# Designing a minibinder for the methyltransferase RsmD

A histidine, set on a helix among isoleucines and lysines, marked the site on this target, the 16S rRNA (guanine(966)-N(2))-methyltransferase RsmD from an Omnitrophica bacterium.

Target sequence: MTPDKKYLKMRIIAGEYRGRRIKQPASGETRPTKDRVREAVFNMIAGQVPGAYVLDLFSGSGAYALEALSRGAEKAVMIENDRLCVDAIKENVKVLGAGGRSEVIEADVFGSVEGLNAKKEQFDLIFADPPYKKDMVKKALIIVNHYDILKHIGFFILEHHVDEDIPGIEGNVSLYKQKTYGKTAISVFKKND

Starting binder, a helical protein of 80 residues: MSKEERKKALELFEQFREKQAKIVKEVLKNSEGKSVAEVNKEIAQKKEDFDKLLTPEELEIIAALGKMTEEERKEFVKKN

Computed backbone of the complex, before any changes:
């Protein structure tokens, strides 16, 4: 038996790694749907990607972070607590040769963000695709809205179920755009001035 | 501002930042069943209660430093 049979493959859409395959842990969504969502996200934030310092929460396969690196982001920090996801991220980083611009953290996501905040780390782009478990979307939005981890003119991109209660927020970020794809929604928040 | 005053301003900002992070952590720990809007409002209220412990001058310093990136804050302290 080969470990590769428990993973799905996704493709980098544009940039340096365009067309390269990456492994994704199995999910209920199809590859074309995931590719379409990721393409739409990067269309919404295209001007912000070159030179960006990227944080990817609940990184899964690293698809958002690795797409950002392919499109000219400077560095990406990928946080994931699921060992299968972490293994996929590490292999994807190795296959793409992205190790010099990547940091992979196998740890509790919210505890890691607290640590990054305490270290005064700041990011131009933050992605989060939390599992569809109670309170995960809430926690992600609240910590980004209230911690000092998003730089000026930065964007926070949150993937969530359409049924999630997403307010316009008051704090460090405001809802900028939202799009739905079946039962999945993408909310893009911008850093307030 | 003298260099000494800028160093003290940054220390004030750092203490404020730490307190804000503690408020967020505490509220989230006790947030089961609350909406995002309810949690955000509770954090805002606790932040406001903490702000009452600060002078208007301290609040102005915090607001000014809060608009900077961390790189800009480092440069602010280093000026002669």
């Amino acid at each position: 038996m080969t470990p590769d049979k428990k993973y799905l493959k996704m493709r980098i859409i544009a940039g340096e790694y365009r067309g390269r395959r990456i492994k994704q842990p199995a999910s209920g969504e199809t590859r074309p749907t995931k590719d379409r969502v990721r393409e739409a996200v990067f269309n919404m934030i295209a001007g912000q990607v070159p030179g960006a310092y990227v944080l990817d929460l609940f990184s899964g396969s690293g698809a958002y972070a690795l797409e950002a690196l392919s499109r000219g982001a400077e560095k990406a920090v990928m946080i994931e607590n699921d060992r299968l996801c972490v293994d996929a991220i590490k292999e994807n980083v190795k296959v793409l040769g992205a190790g010099g611009r990547s940091e992979v953290i196998e740890a509790d996501v919210f505890g890691s963000v607290e640590g990054l905040n305490a270290k005064k780390e700041q990011f131009d782009l933050i992605f989060a695709d939390p599992p569809y478990k109670k309170d995960m979307v809430k926690k992600a939005l609240i910590i980004v809205n209230h911690y000092d981890i998003l730089k000026h003119i930065g964007f926070f991109i949150l993937e969530h179920h359409v049924d999630e209660d997403i307010p316009g927020i008051e704090g460090n970020v405001s809802l900028y755009k939202q799009k739905t794809y079946g039962k999945t929604a993408i909310s893009v928040f911008k850093k307030n001035d | 501002m003298s260099k000494e005053e800028r160093k003290k301003a940054l220390e004030l900002f750092e203490q404020f930042r730490e307190k804000q992070a503690k408020i967020v952590k505490e509220v989230l720990k006790n947030s089961e069943g609350k909406s995002v809007a309810e949690v955000n409002k509770e954090i805002a209220q606790k932040k406001e209660d903490f702000d009452k412990l600060l002078t208007p001058e301290e609040l102005e310093i915090i607001a000014a430093l809060g608009k900077m990136t961390e790189e800009e804050r480092k440069e602010f302290v280093k000026k002669n």

Every complex described here was modelled, and every binding outcome was a prediction from those models, not a measurement. Each round mutated the parent sequence, meaning the best binder so far, and compared the variant with it.

## Round 1

Glutamate in place of Leu28, isoleucine in place of Glu32 and arginine in place of Ser35 were predicted to be very harmful. No reliable binding arrangement emerged. Leu28, on binder helix 1, had rested against target Lys139, Ile142 and Ile143. A charge would plausibly suit that greasy patch poorly, although the loop mutations may have contributed.

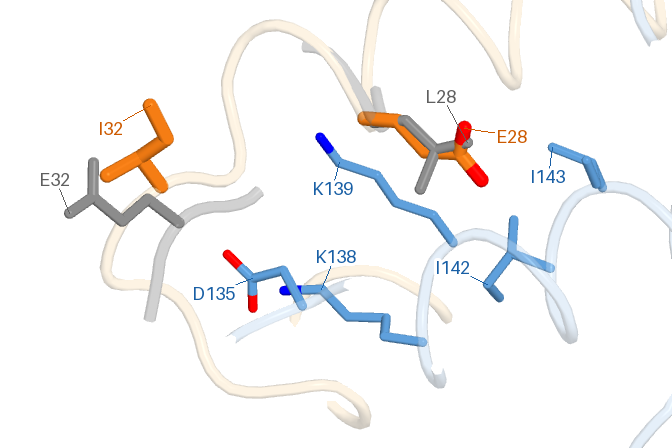
Glu28 and Ile32, overlaid on the earlier pose, near target Asp135, Lys138, Lys139, Ile142 and Ile143, with old side chains gray, new ones orange and target residues blue. Throughout, dashed lines are the polar contacts of just the one model drawn; the description keeps to bonds found in a majority of the models.

## Round 2

Isoleucine in place of Val36 had a negative predicted effect. Both side chains, on binder helix 2, lay against target Lys138 and Pro167, so the contacts did not explain the loss.

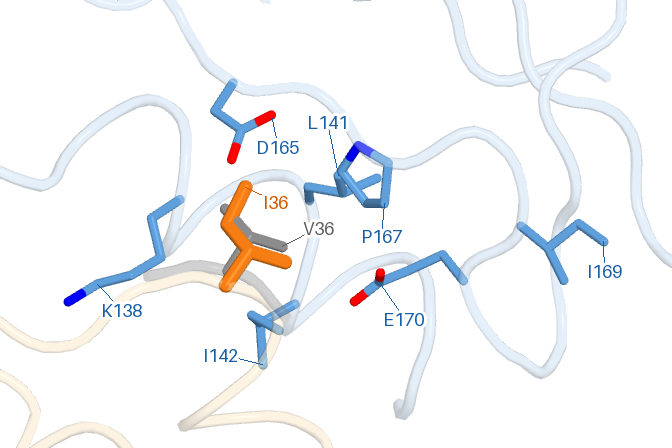
Isoleucine in place of Val36, near target Lys138, Leu141, Ile142 and Pro167.

## Round 3

With serine in place of Ala21 and arginine in place of Ala37, the predicted effect was strongly negative. Ala21 had only grazed target Asn117 and Tyr147, while Ala37 had no lasting partner. Ser21 hydrogen-bonded to target Asn117 and Arg37 formed a salt bridge with target Asp165, but binder Glu70 lost its backbone hydrogen bond to target Gln122. New polar contacts were evidently no guarantee of improvement.

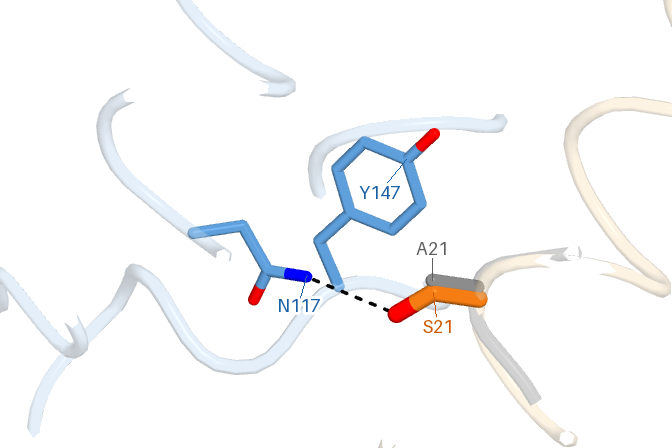
Serine in place of Ala21, beside target Asn117 and Tyr147.

## Round 4

Tyrosine in place of Ser31, together with phenylalanine in place of Asn40, was predicted to be harmful. Tyr31 lay along target Asp135, Lys138, Lys139 and Ile142, and Phe40 against target Ile142, His146 and Ile169. Gone were the hydrogen bonds from Asn40 to target His146 and from the backbones of binder residues 31 and 34 to target Lys138. The added packing apparently did not repay them.

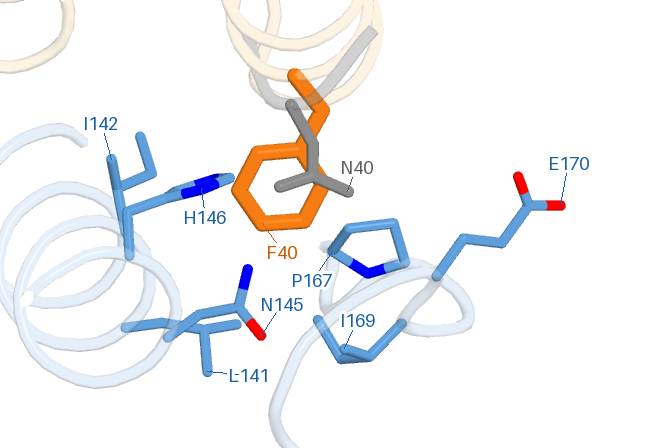
Phenylalanine in place of Asn40, near target Ile142, His146 and Ile169.

## Round 5

The predicted effect of aspartate in place of Glu32 was negative. This binder loop residue had only brushed target Asp135 and Lys138. The shorter acid paired with target Lys139 but sat close to Asp135, where repulsion may have outweighed the new salt bridge.

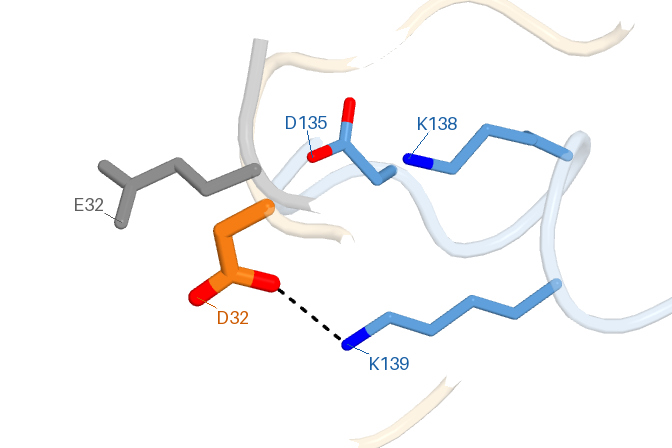
Aspartate in place of Glu32, with target Asp135, Lys138 and Lys139.

## Round 6

Arginine in place of Ala9 and serine in place of Asn40 were predicted to be harmful. Position 9 made no lasting target contact either way. Ser40 seemed too short to keep the hydrogen bond to target His146, and binder Arg17 also lost its hydrogen bonds to target Asn117.

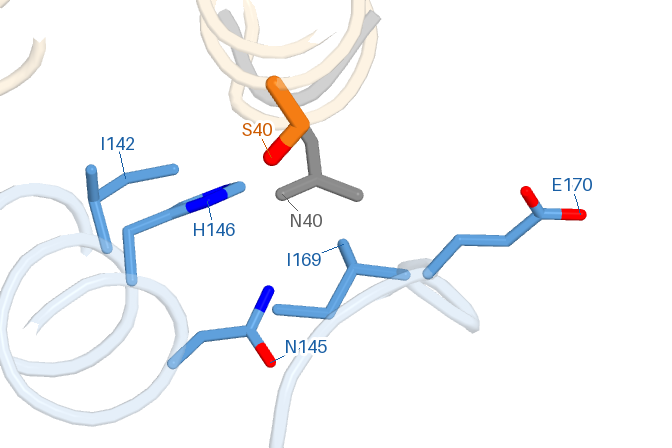
Serine in place of Asn40, near target Ile142, Asn145 and His146.

## Round 7

Glutamine in place of Ile43 was predicted to be very harmful by itself. Ile43, on binder helix 2, had leaned against target His146, and the variant found no dependable pose. This suggested that the histidine needed a compact nonpolar neighbour here.

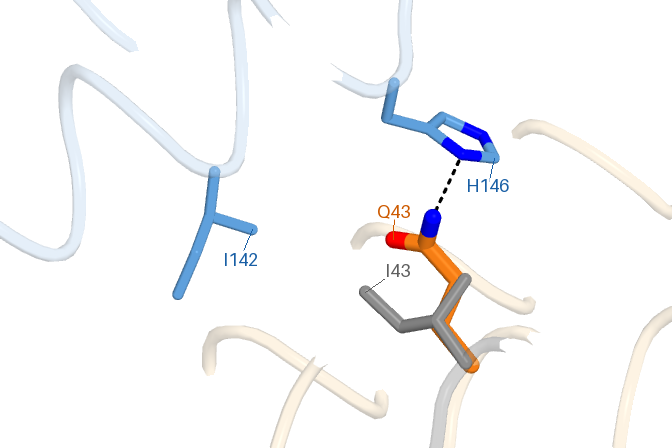
Glutamine in place of Ile43, with target Ile142 and His146.

## Round 8

Methionine in place of Ala21, combined with isoleucine in place of Val36, had a positive predicted effect, and both entered the parent sequence. Met21 reached target Glu114 and Tyr147, apparently filling space that alanine had left. Ile36 added target Leu141 and Ile142 to its partners, although binder Arg17 and Glu70 gave up some contacts. Since Ile36 alone had been unfavourable, the gain probably came from methionine or from the pairing.

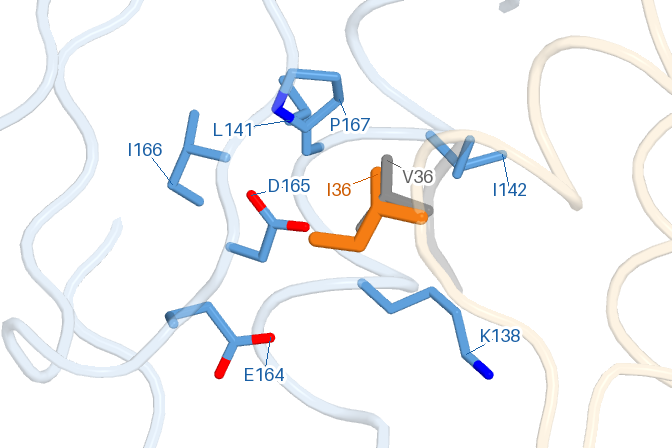
Isoleucine in place of Val36, among target Lys138, Leu141, Ile142 and Pro167.

## Round 9

Glutamine in place of Arg17 was predicted to be harmless but no improvement, and it was not kept. This helix 1 position traded a hydrogen bond to the backbone of target Asn117 for one to target Lys120, while binder Glu14 lost its salt bridge to that lysine. The changes may have roughly cancelled.

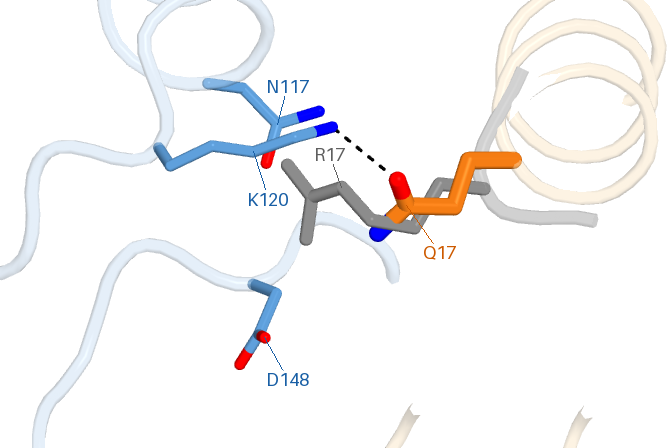
Glutamine in place of Arg17, with target Asn117, Lys120 and Asp148.

## Round 10

For glutamate in place of Ser31 and asparagine in place of Ile43, the predicted effect was strongly negative. Glu31 gained a salt bridge to target Lys138 but came near the like charge of target Asp135. Asn43 exchanged packing on target His146 for a hydrogen bond. The binder shifted and helix 1 lost contacts; either mutation could have been responsible.

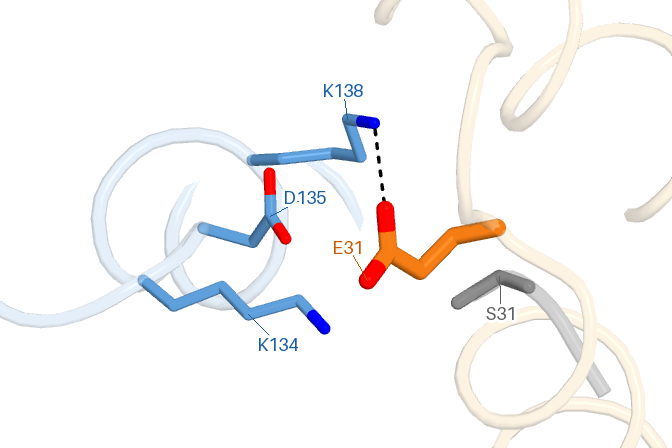
Glutamate in place of Ser31, near target Lys134, Asp135 and Lys138.

## Round 11

Asparagine in place of Glu70 was predicted to be helpful and joined the parent sequence. The glutamate, on binder helix 4, had simply rested against target Lys120. Asn70 hydrogen-bonded to that residue's backbone, packed against target Lys120 and Gln122, and restored the backbone hydrogen bond to Gln122. Binder Arg73 regained its salt bridge to target Asp148. A short neutral amide seemed to fit this target loop better.

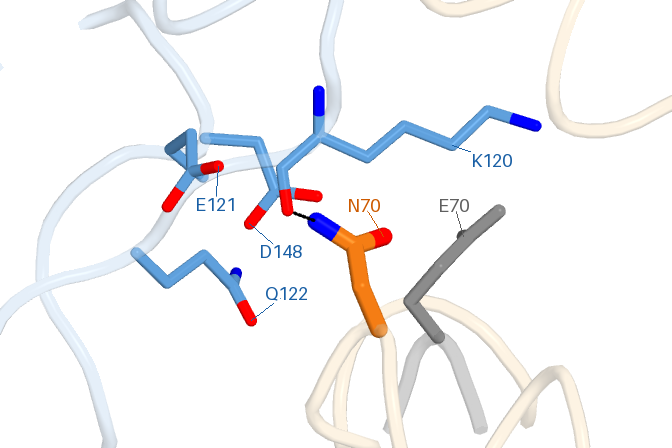
Asparagine in place of Glu70, with target Lys120, Glu121, Gln122 and Asp148.

## Round 12

Phenylalanine in place of Ile36 was predicted to be harmful. The ring kept the same target partners, but binder Asn40 lost its contacts with target Ile142, Asn145 and Ile169. The extra bulk may have pushed the next turn of the helix away.

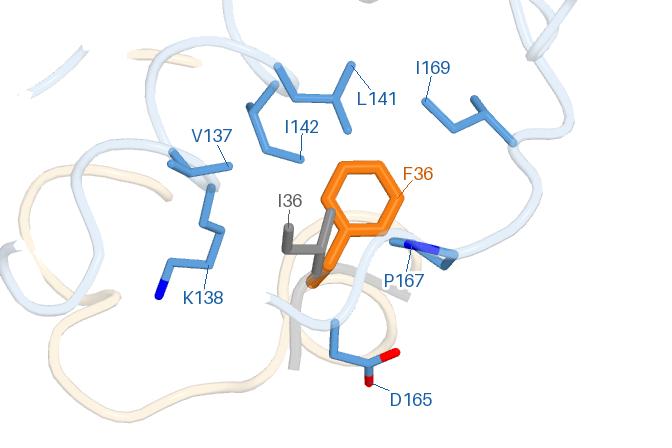
Phenylalanine in place of Ile36, among target Lys138, Leu141, Ile142 and Pro167.

## Round 13

Valine in place of Ala37 and histidine in place of Lys67 gave a negative predicted effect. Val37 touched target Pro167 just as alanine had. His67, on binder helix 3, only skimmed target His152, losing the backbone hydrogen bond that Lys67 had made. Some packing elsewhere also disappeared, and neither mutation could be singled out.

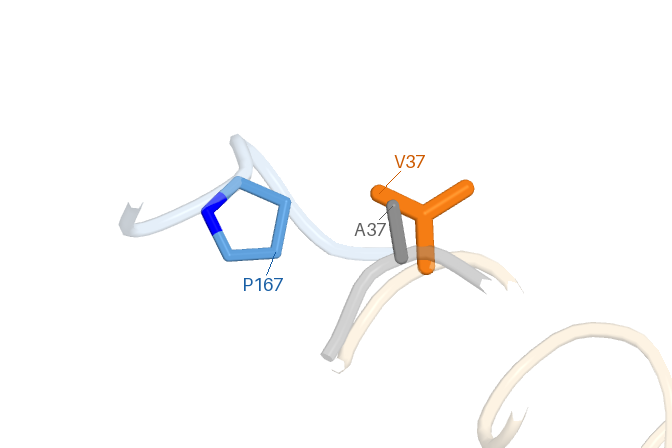
Valine in place of Ala37, beside target Pro167.

## Round 14

Isoleucine in place of Val24 and phenylalanine in place of Leu28 were predicted to be very harmful. The model could not place the variant with confidence. Val24 had fitted against target His146 and Tyr147, and Leu28 against target Ile142 and Ile143, so enlarging both perhaps overfilled a snug surface.

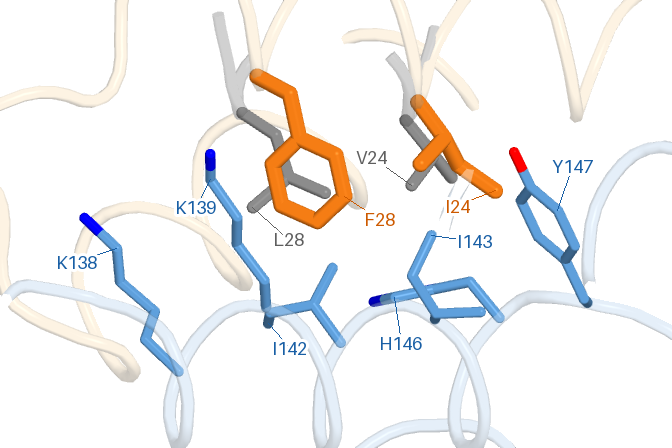
Ile24 and Phe28, with target Ile142, Ile143, His146 and Tyr147.

## Round 15

The predicted effect was strongly negative for phenylalanine in place of Val39 with methionine in place of Ile43. Val39 had touched target Lys138 and Ile142, whereas Phe39 lay against Ile142 and His146, the histidine that Met43 also contacted. Binder Ile36 and Asn40 both lost hold of target Ile142. Despite new hydrogen bonds elsewhere, helix 2 was probably crowded.

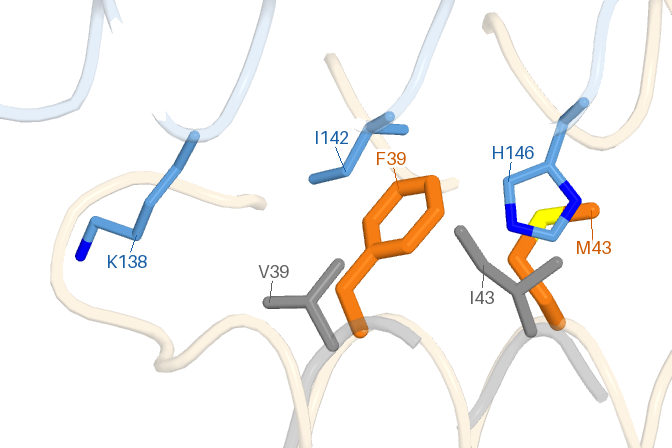
Phe39 and Met43, with target Lys138, Ile142 and His146.

## Round 16

Aspartate in place of Glu14, valine in place of Ile43 and glutamate in place of Lys74 were together predicted to be helpful, and all were kept. Asp14 preserved the salt bridge to target Lys120, Val43 still rested on target His146, and position 74 had no steady partner before or after. These unchanged contacts did not reveal the source of the gain.

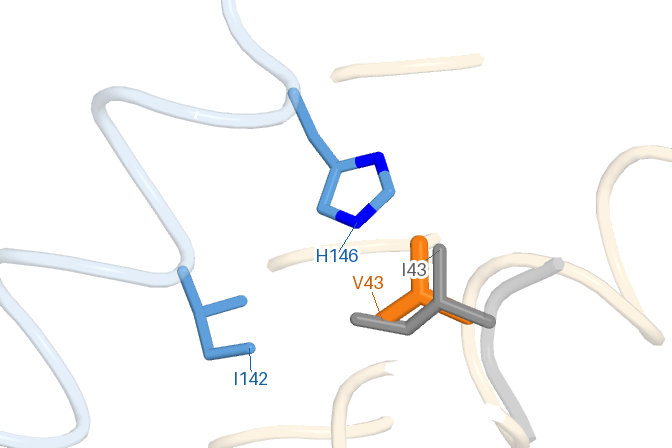
Valine in place of Ile43, with target Ile142 and His146.

## The resulting design

The best design carried Asp14, Met21, Ile36, Val43, Asn70 and Glu74. It was predicted to bind far better than the starting binder, with a confidently modelled interface.

Final sequence: MSKEERKKALELFDQFREKQMKIVKEVLKNSEGKSIAEVNKEVAQKKEDFDKLLTPEELEIIAALGKMTNEEREEFVKKN

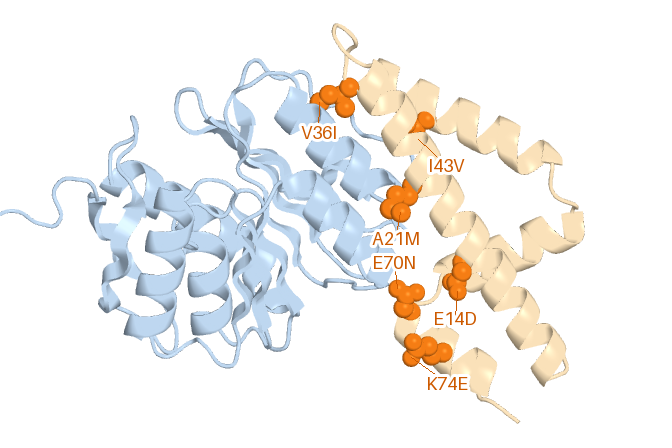
The final complex, with the target pale blue, the binder pale orange and the side chains changed from the start as orange spheres.

## What the target favored

The predictions favored modest aliphatic side chains over target Ile142, Ile143, His146 and Tyr147: Val24, Leu28, Val39 and valine or isoleucine at binder position 43. Met21 extended this surface toward target Glu114, and Ile36, favored only in its company, covered target Pro167.

Polar contacts surrounded that core. Binder Asn40 hydrogen-bonded to target Asn145, His146 and the backbone of Glu170, and binder Lys47 also reached His146. The binder's backbone at 31 and 34 held target Lys138, while Asn70 suited the target loop at Lys120 and Gln122. Binder Asp14 paired with target Lys120, Lys25 with target Glu114, and Arg17 and Arg73 with target Asp148, although glutamine was tolerated at 17.

The predictions disfavored amides at 43, a ring at 36 and an acid brought close to target Asp135. Variants with aromatics at 28, 31, 39 or 40 also fared worse, though each carried another mutation. Overall, the models favored a close fit that preserved neighbouring contacts over added bulk or extra salt bridges.